# A nanobody against a DUF3221 domain-containing protein

The target was a DUF3221 domain-containing protein from an unclassified Geomicrobium.

Target sequence: MRILLPLILIIFLAACNDDDLSIFSGNVTEITSANNNFKWVYVEQENEGNEDETTIIFSVPPEMHEEIEVGDDITVYYDEYVGRNDSLPPQQFGVERIEFTGN

Starting nanobody, numbered sequentially along the chain: QVQLVESGGGSVQAGGSLRLSCAASGSISNILSMGWYRQAPGKQRELVAAITDSGYIFYADFVKGRFTISRDNAKNTVYLQMNSLKPEDTAVYYCKAAVILESSDTGYDDYWGQGTQVTVSS

A model of the two together, with the target as the first chain:
Amino acid sequence: MRILLPLILIIFLAACNDDDLSIFSGNVTEITSANNNFKWVYVEQENEGNEDETTIIFSVPPEMHEEIEVGDDITVYYDEYVGRNDSLPPQQFGVERIEFTGN
Amino acid sequence: QVQLVESGGGSVQAGGSLRLSCAASGSISNILSMGWYRQAPGKQRELVAAITDSGYIFYADFVKGRFTISRDNAKNTVYLQMNSLKPEDTAVYYCKAAVILESSDTGYDDYWGQGTQVTVSS
Repeated sequence: MRILLPLILIIFLAACNDDDLSIFSGNVTEITSANNNFKWVYVEQENEGNEDETTIIFSVPPEMHEEIEVGDDITVYYDEYVGRNDSLPPQQFGVERIEFTGN
Repeated sequence: QVQLVESGGGSVQAGGSLRLSCAASGSISNILSMGWYRQAPGKQRELVAAITDSGYIFYADFVKGRFTISRDNAKNTVYLQMNSLKPEDTAVYYCKAAVILESSDTGYDDYWGQGTQVTVSS
């Protein structure tokens, strides 16, 4: 439990949850099916400078992936402590929210 | 500085149940998450289930309601109740914990158990 916030505004409550989440922004380059209507969503961050850690594959639950299309620019909010599979690219779990940053 | 000790693996016929346990010990300030991975021969290690310190619970899609993860915070122990086991569940199951050490200023590290074999025969 991290924060107390006034919420009518609150506004901050959702932000409290977001303060604990990792963030990755990029372009959706591929979407493939997974079991139980989950999707693997490939997100590539083109301006990642030093290493080729430019793509993360997110496991996205059904309620979140219906509007995602290849070519979208999105920001993925995820709880990294849930874990990942160390494939290349890595498959990351724990997605809690996706925001569209532009098409 | 942190040890994870798994127990509860073994052999069972399809449809059977097993309960895995994993206890963390050492110089621990906080455990941010605990979870289970599995690795079958010739396959990549894959996440099965995880539970975070906020109480969020994740299950991989292949679990399909058959497994239940739980945690006893007083004992720094995580459990995996595995029901309706299938031959496809045969693997070495590893416990993983994301831990902040009492001596650490740099955030968390992941720690792994030694693995416990689960074998499900048809």

None of these binders was made or assayed, so every structure and outcome here is a prediction.

## CDR1, CDR2 and the target's short helix

The first mutant carried T52→N and Y56→F in the binder's CDR2, and it came out behind the starting design, our baseline, in the prediction. T52 had grazed the target's D79 and V82, while Y56 had rested against V82, part of a short helix. Phenylalanine kept the ring and dropped only the hydroxyl, yet the mutant could not be placed on the target with confidence. That left no new contacts to show which change mattered.

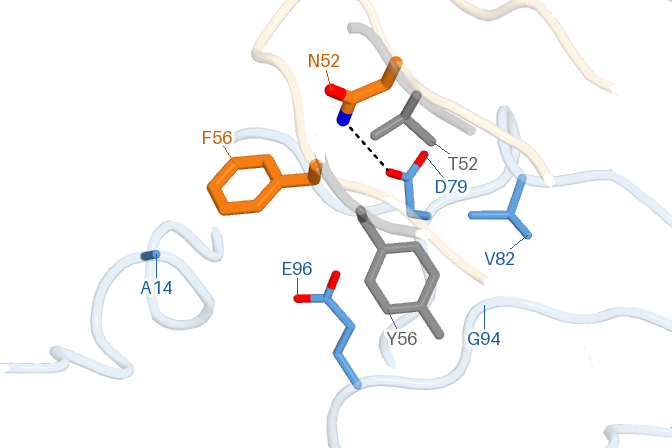
The binder's Y56→F and T52→N near the target's D79, V82 and E96, with old side chains gray, new ones orange and target residues blue. Only one of the repeated predictions is pictured each time, with dashes for its possible hydrogen bonds; only those that persist from model to model count as bonds in the text.

Next came L32→Y in CDR1 with Y108→L in CDR3, and this mutant was expected to be a weaker binder. Both original residues had leaned on the target's Y81, and Y108 had also hydrogen-bonded to the neighbouring E80. No reliable complex emerged, but a leucine side chain cannot make that bond, which may have been part of the cost.

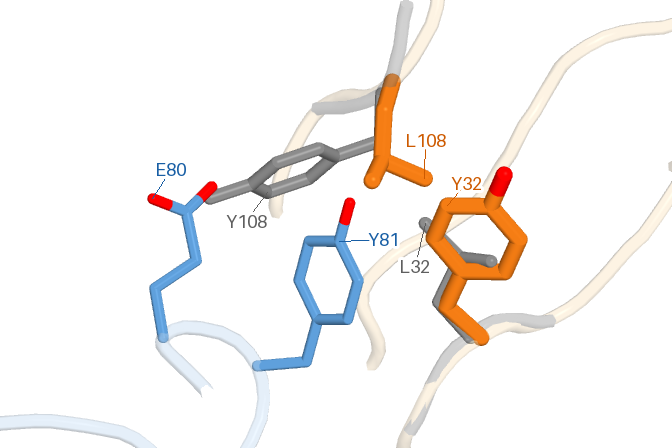
Y108→L and L32→Y, overlaid on the baseline's pose beside the target's E80 and Y81.

Pairing L32→P with F58→W also fell behind in the prediction. The binder's F58, in CDR2, had lain against a hydrophobic patch formed by the target's V82 and F93. The new arrangement was uncertain: tryptophan may have been too bulky for the patch, or proline may have bent CDR1 away from the target's Y81.

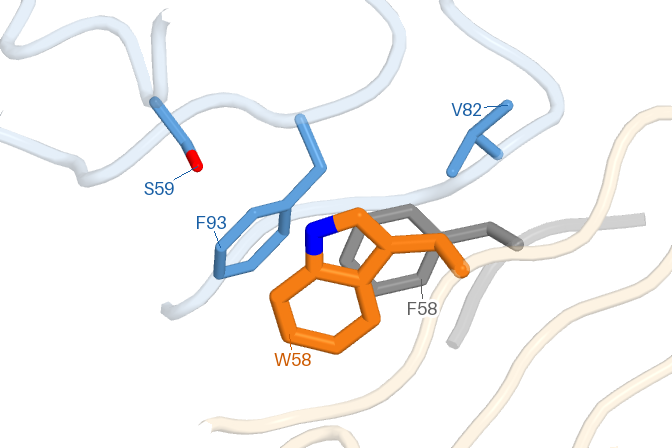
F58→W near the target's S59, V82 and F93.

The same positions then took L32→N and F58→I, again giving an expected weaker binder. Asparagine put a polar amide where leucine had met the target's Y81, and isoleucine removed the ring that had met V82 and F93. Either could have loosened the hydrophobic fit, though there was no dependable structure to check.

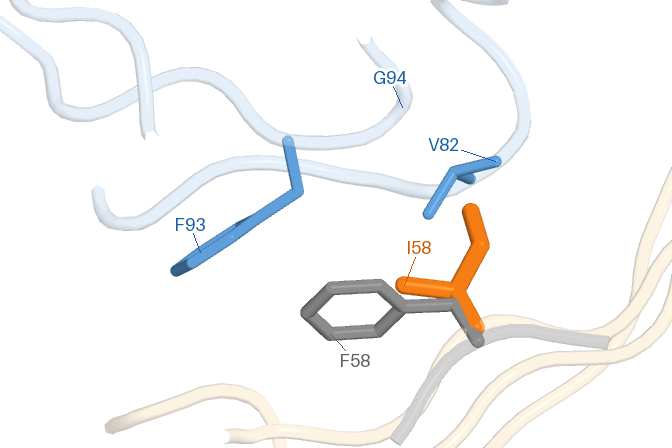
F58→I, overlaid on the baseline's pose near the target's V82, F93 and G94.

With S33→D and Y56→F, the mutant came out behind in the prediction. The binder's S33 had sat against the target's Y81 and hydrogen-bonded to its backbone, a close approach that a charged aspartate might tolerate poorly. But the binding mode was unresolved, and the change at 56, beside the target's V82, could also have been responsible.

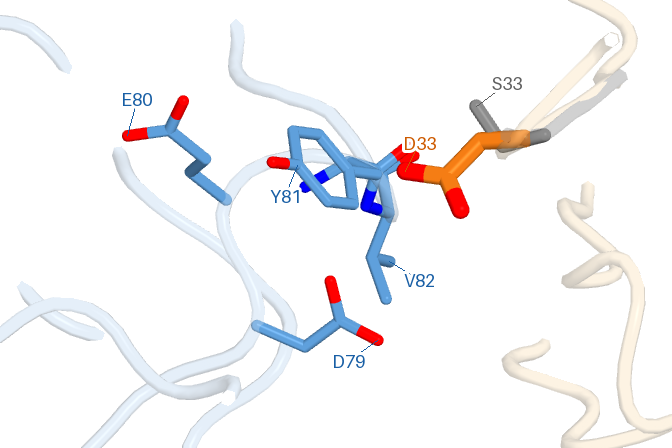
S33→D, overlaid on the baseline's pose along the target's D79 to V82.

The following mutant combined F58→Y with T106→D in CDR3, and it came out ahead in the prediction. Y58 still met the target's V82, but now lay against G94 in place of F93. Elsewhere, the binder's Y56 gained contact with the target's E96, and its D61 with A34 and F38. In exchange, framework residue Q44 lost the target's S87, and L47 lost V82 and G83.

Position 106 made no lasting contact before or after. Tyrosine was therefore the more tempting explanation, since it kept a ring for the valine and added a hydroxyl suited to the patch's polar edge, but neither change was tried alone. Both entered the baseline.

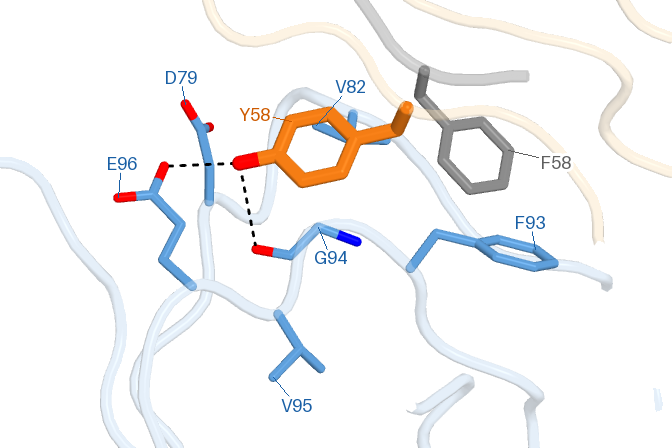
F58→Y among the target's V82, F93, G94 and E96.

## CDR2 and CDR3 around the target's Y81 and V82

On that baseline, Y58→Q with Y108→L was expected to be a much weaker binder. Two aromatic rings went at once, one from the target's V82 and G94 and the other from Y81, along with the hydrogen bond to E80. No convincing pose was found, plausibly because the binder had lost two of its holds on the helix.

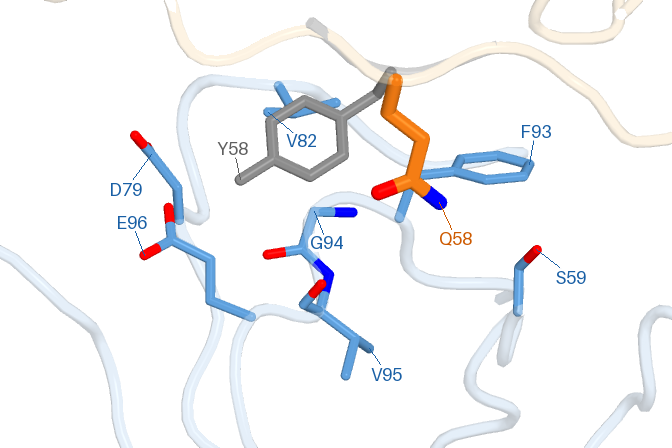
Y58→Q, overlaid on the baseline's pose near the target's V82, G94 and E96.

Y59→R and K96→G together landed far behind in the prediction. The binder's Y59 had only brushed the target's F38, whereas its K96, in CDR3, had hydrogen-bonded to the backbone of the target's Y81. Glycine has no side chain to offer there and might also have loosened the base of CDR3. With the complex unresolved, a cost from the arginine remained possible too.

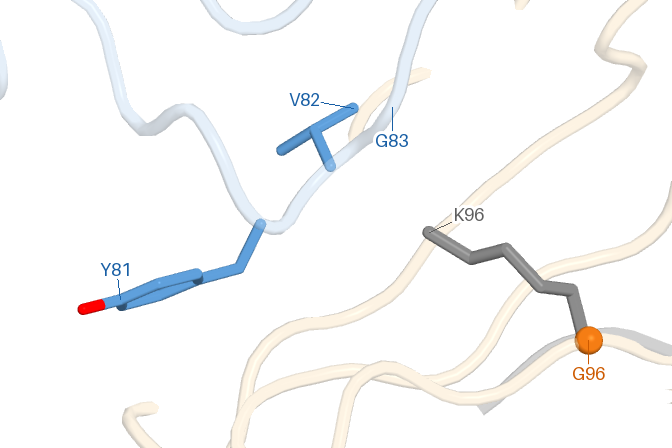
The binder's K96→G, overlaid on the baseline's pose beside the target's Y81, V82 and G83.

Back in CDR2, T52→H and Y56→G gave an expected much weaker binder. In this baseline, Y56 lay against the target's E96 and hydrogen-bonded to it, and glycine removed both ring and hydroxyl. Histidine, meanwhile, added bulk where threonine had just reached the target's D79 and V82. The mutant had no trustworthy placement, so crowding and lost contact could not be told apart.

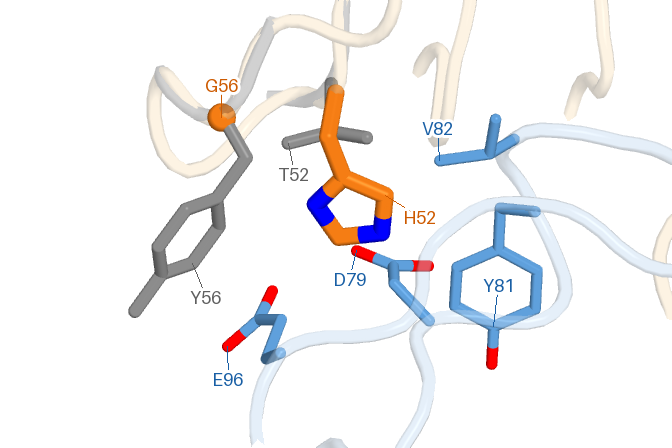
T52→H and Y56→G, overlaid on the baseline's pose near the target's D79, V82 and E96.

When T52→N was joined by Y58→T, the prediction put the mutant far behind. It gave no clear binding mode, but threonine was probably too short to cover the target's V82 and G94 as the ring had. T52→N, at the edge of the target's D79 and V82, had also appeared in the first mutant and may have shared the blame.

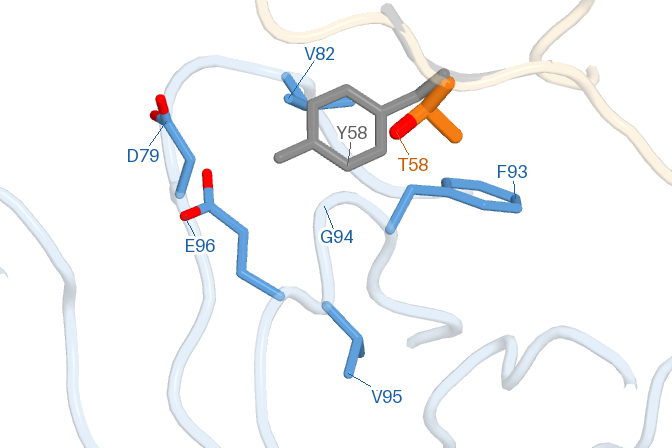
Y58→T, overlaid on the baseline's pose near the target's V82, F93 and G94.

The mutant with L32→M and K96→V was likewise expected to bind much more weakly. Both original residues had engaged the target's Y81, and without them the binder's position became uncertain. Methionine stayed hydrophobic, though more flexible than leucine, while valine's side chain could not donate a hydrogen bond. That made the lost lysine the likelier cause, without isolating it.

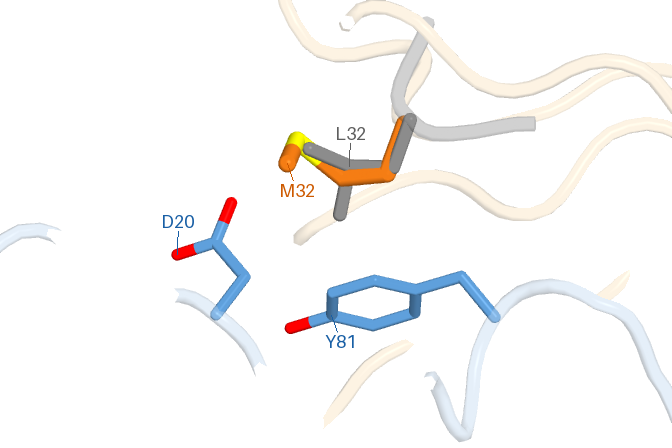
L32→M near the target's D20 and Y81.

## CDR1, CDR2 and the rim of the interface

N30→I in CDR1 with D53→N in CDR2 came out about level in the prediction, and the baseline stayed as it was. Neither position held a steady contact with the target before or after. Presumably that was why adding a hydrophobic group and removing a charge mattered so little.

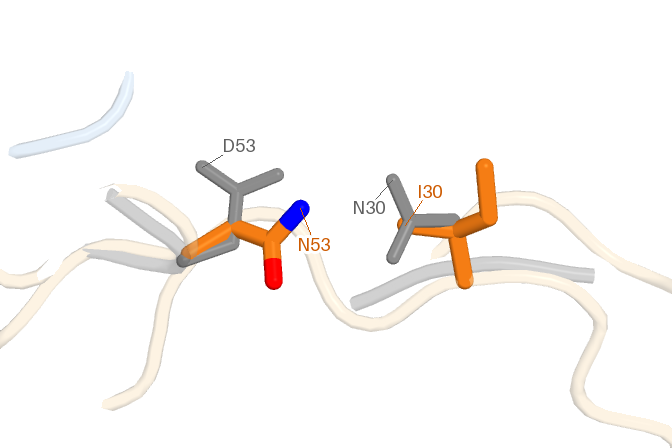
N30→I and D53→N, with no target residue close enough to draw.

Further along CDR1, L32→N and S33→L dropped far behind in the prediction. The baseline had met the target's Y81 with a hydrophobic residue at 32 and a small hydrogen-bonding one at 33, and this mutant reversed the pattern. Its docking was uncertain, but the result suggested that the placement of those two chemistries mattered.

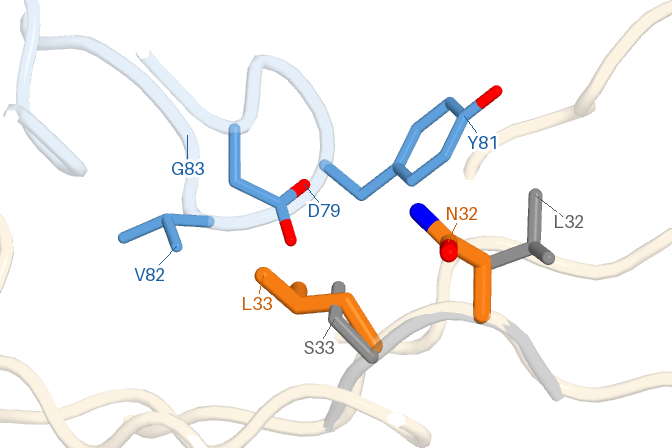
S33→L and L32→N, overlaid on the baseline's pose near the target's D79, Y81 and V82.

For S54→P with Y56→G, the expectation was a much weaker binder. S54 had only skimmed the target's D79, but proline restricts the backbone and could have distorted the CDR2 turn. Glycine again gave up the tyrosine's bond to the target's E96. No reliable structure was available to separate the two effects.

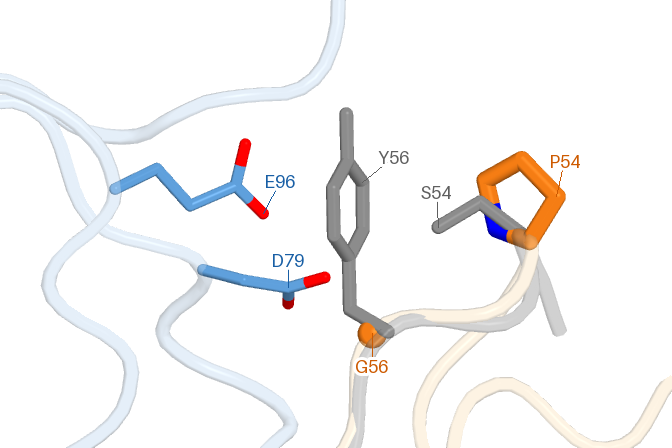
Y56→G and S54→P, overlaid on the baseline's pose beside the target's D79 and E96.

Then L32→F was combined with S33→R, which came out far behind in the prediction. Both changes enlarged residues that had already been touching the target's Y81, and one replaced the serine bonded to its backbone. Crowding was a reasonable inference, although the mutant never settled into a credible complex.

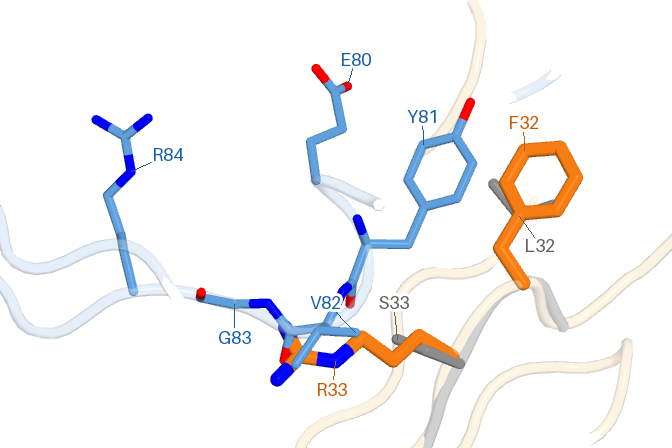
S33→R and L32→F, overlaid on the baseline's pose along the target's E80 to R84.

The mutant carrying N30→K and Y56→W was expected to be a stronger binder, and it became the baseline. K30, like the asparagine before it, made no steady contact. W56 lost the hydrogen bond to the target's E96 and only grazed that residue and L13. The visible gain lay elsewhere, as the binder's L47 returned to the target's V82 and G83. The binder may have seated itself a little differently, but the contacts of the changed residues did not explain the improvement.

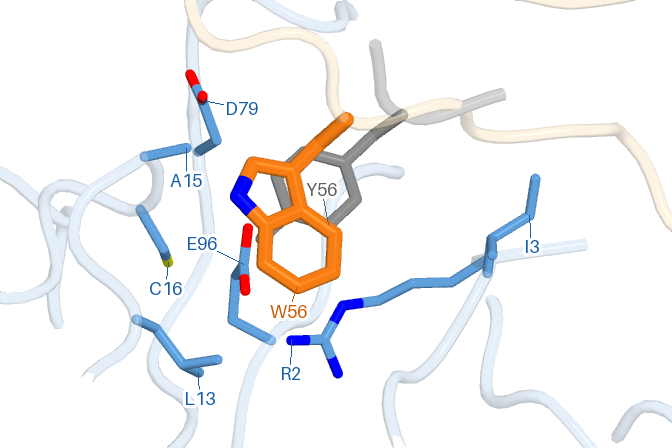
Y56→W near the target's L13, D79 and E96.

From there, S54→G with W56→G came out ahead in the prediction, and both changes were kept. Position 54 had no lasting contact either way, and G56 gave up even the tryptophan's light touch on the target's L13 and E96. Contacts again offered no explanation, though two glycines may have let the CDR2 turn relax.

This changed the reading of the earlier G56 mutants. Since a side chain at 56 was dispensable here, their losses may have come from the accompanying H52 or P54, or from the different sequence background.

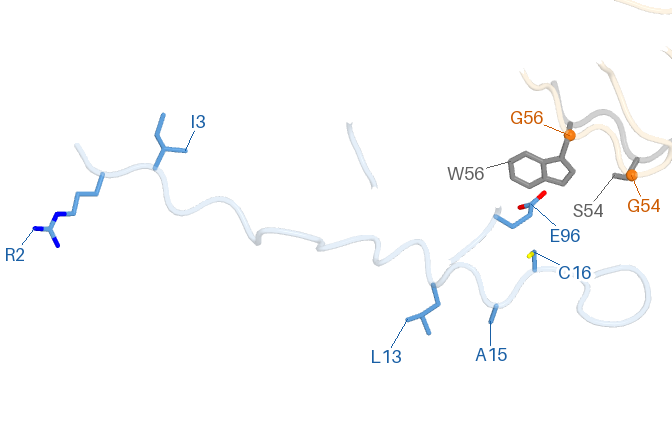
W56→G and S54→G near the target's L13, C16 and E96.

## The whole interface

That last mutant was the best design overall, and it came out far ahead of the start in the prediction. It carried N30→K, S54→G, Y56→G, F58→Y and T106→D, and its interface was modelled with confidence.

Final sequence: QVQLVESGGGSVQAGGSLRLSCAASGSISKILSMGWYRQAPGKQRELVAAITDGGGIYYADFVKGRFTISRDNAKNTVYLQMNSLKPEDTAVYYCKAAVILESSDDGYDDYWGQGTQVTVSS

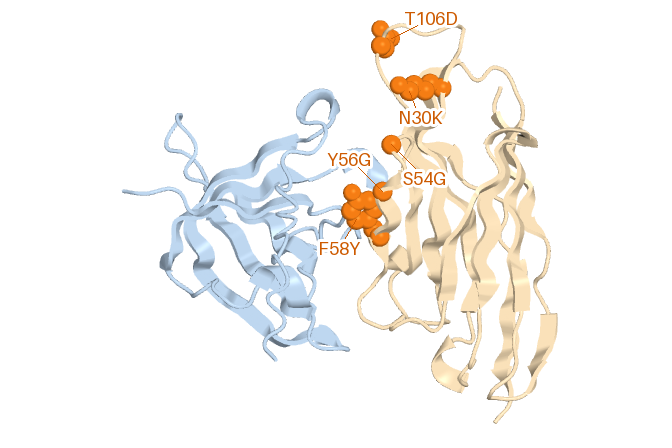
The final complex, with the target pale blue, the binder pale orange and side chains that differ from the start as orange spheres.

So what did this target want? The predictions favored a binder that surrounded its short helix, E80 to V82. That meant a medium-sized hydrophobic L32 against the target's Y81, a small polar S33 and a long K96 bonding to that residue's backbone, and Y108 supplying a ring for Y81 and a hydrogen bond for E80. The target's V82 was covered by the binder's L47, A50 and Y58, and in the final model that tyrosine also bonded to the target's E96.

The framework extended the grip onto the surrounding target residues, with Y37 bonding to the target's R84 backbone, L47 to N85, and D61 to N35 and N36. Q44 rested against the target's S87, and K64 against N36. None of these framework positions was varied, so their preferences remained open.

Every mutant that altered binder position 32, 33, 52, 96 or 108 fell behind, as did those with proline at 54 or anything but phenylalanine or tyrosine at 58. Because changes always came in pairs, these were cautions rather than verdicts on single residues. The predictions favored leaving the contacts around the target's Y81 intact, keeping threonine at 52 and tyrosine at 58, and exploring rim positions such as 30, 54, 56 and 106, where a side chain did not have to touch the target for the design to improve.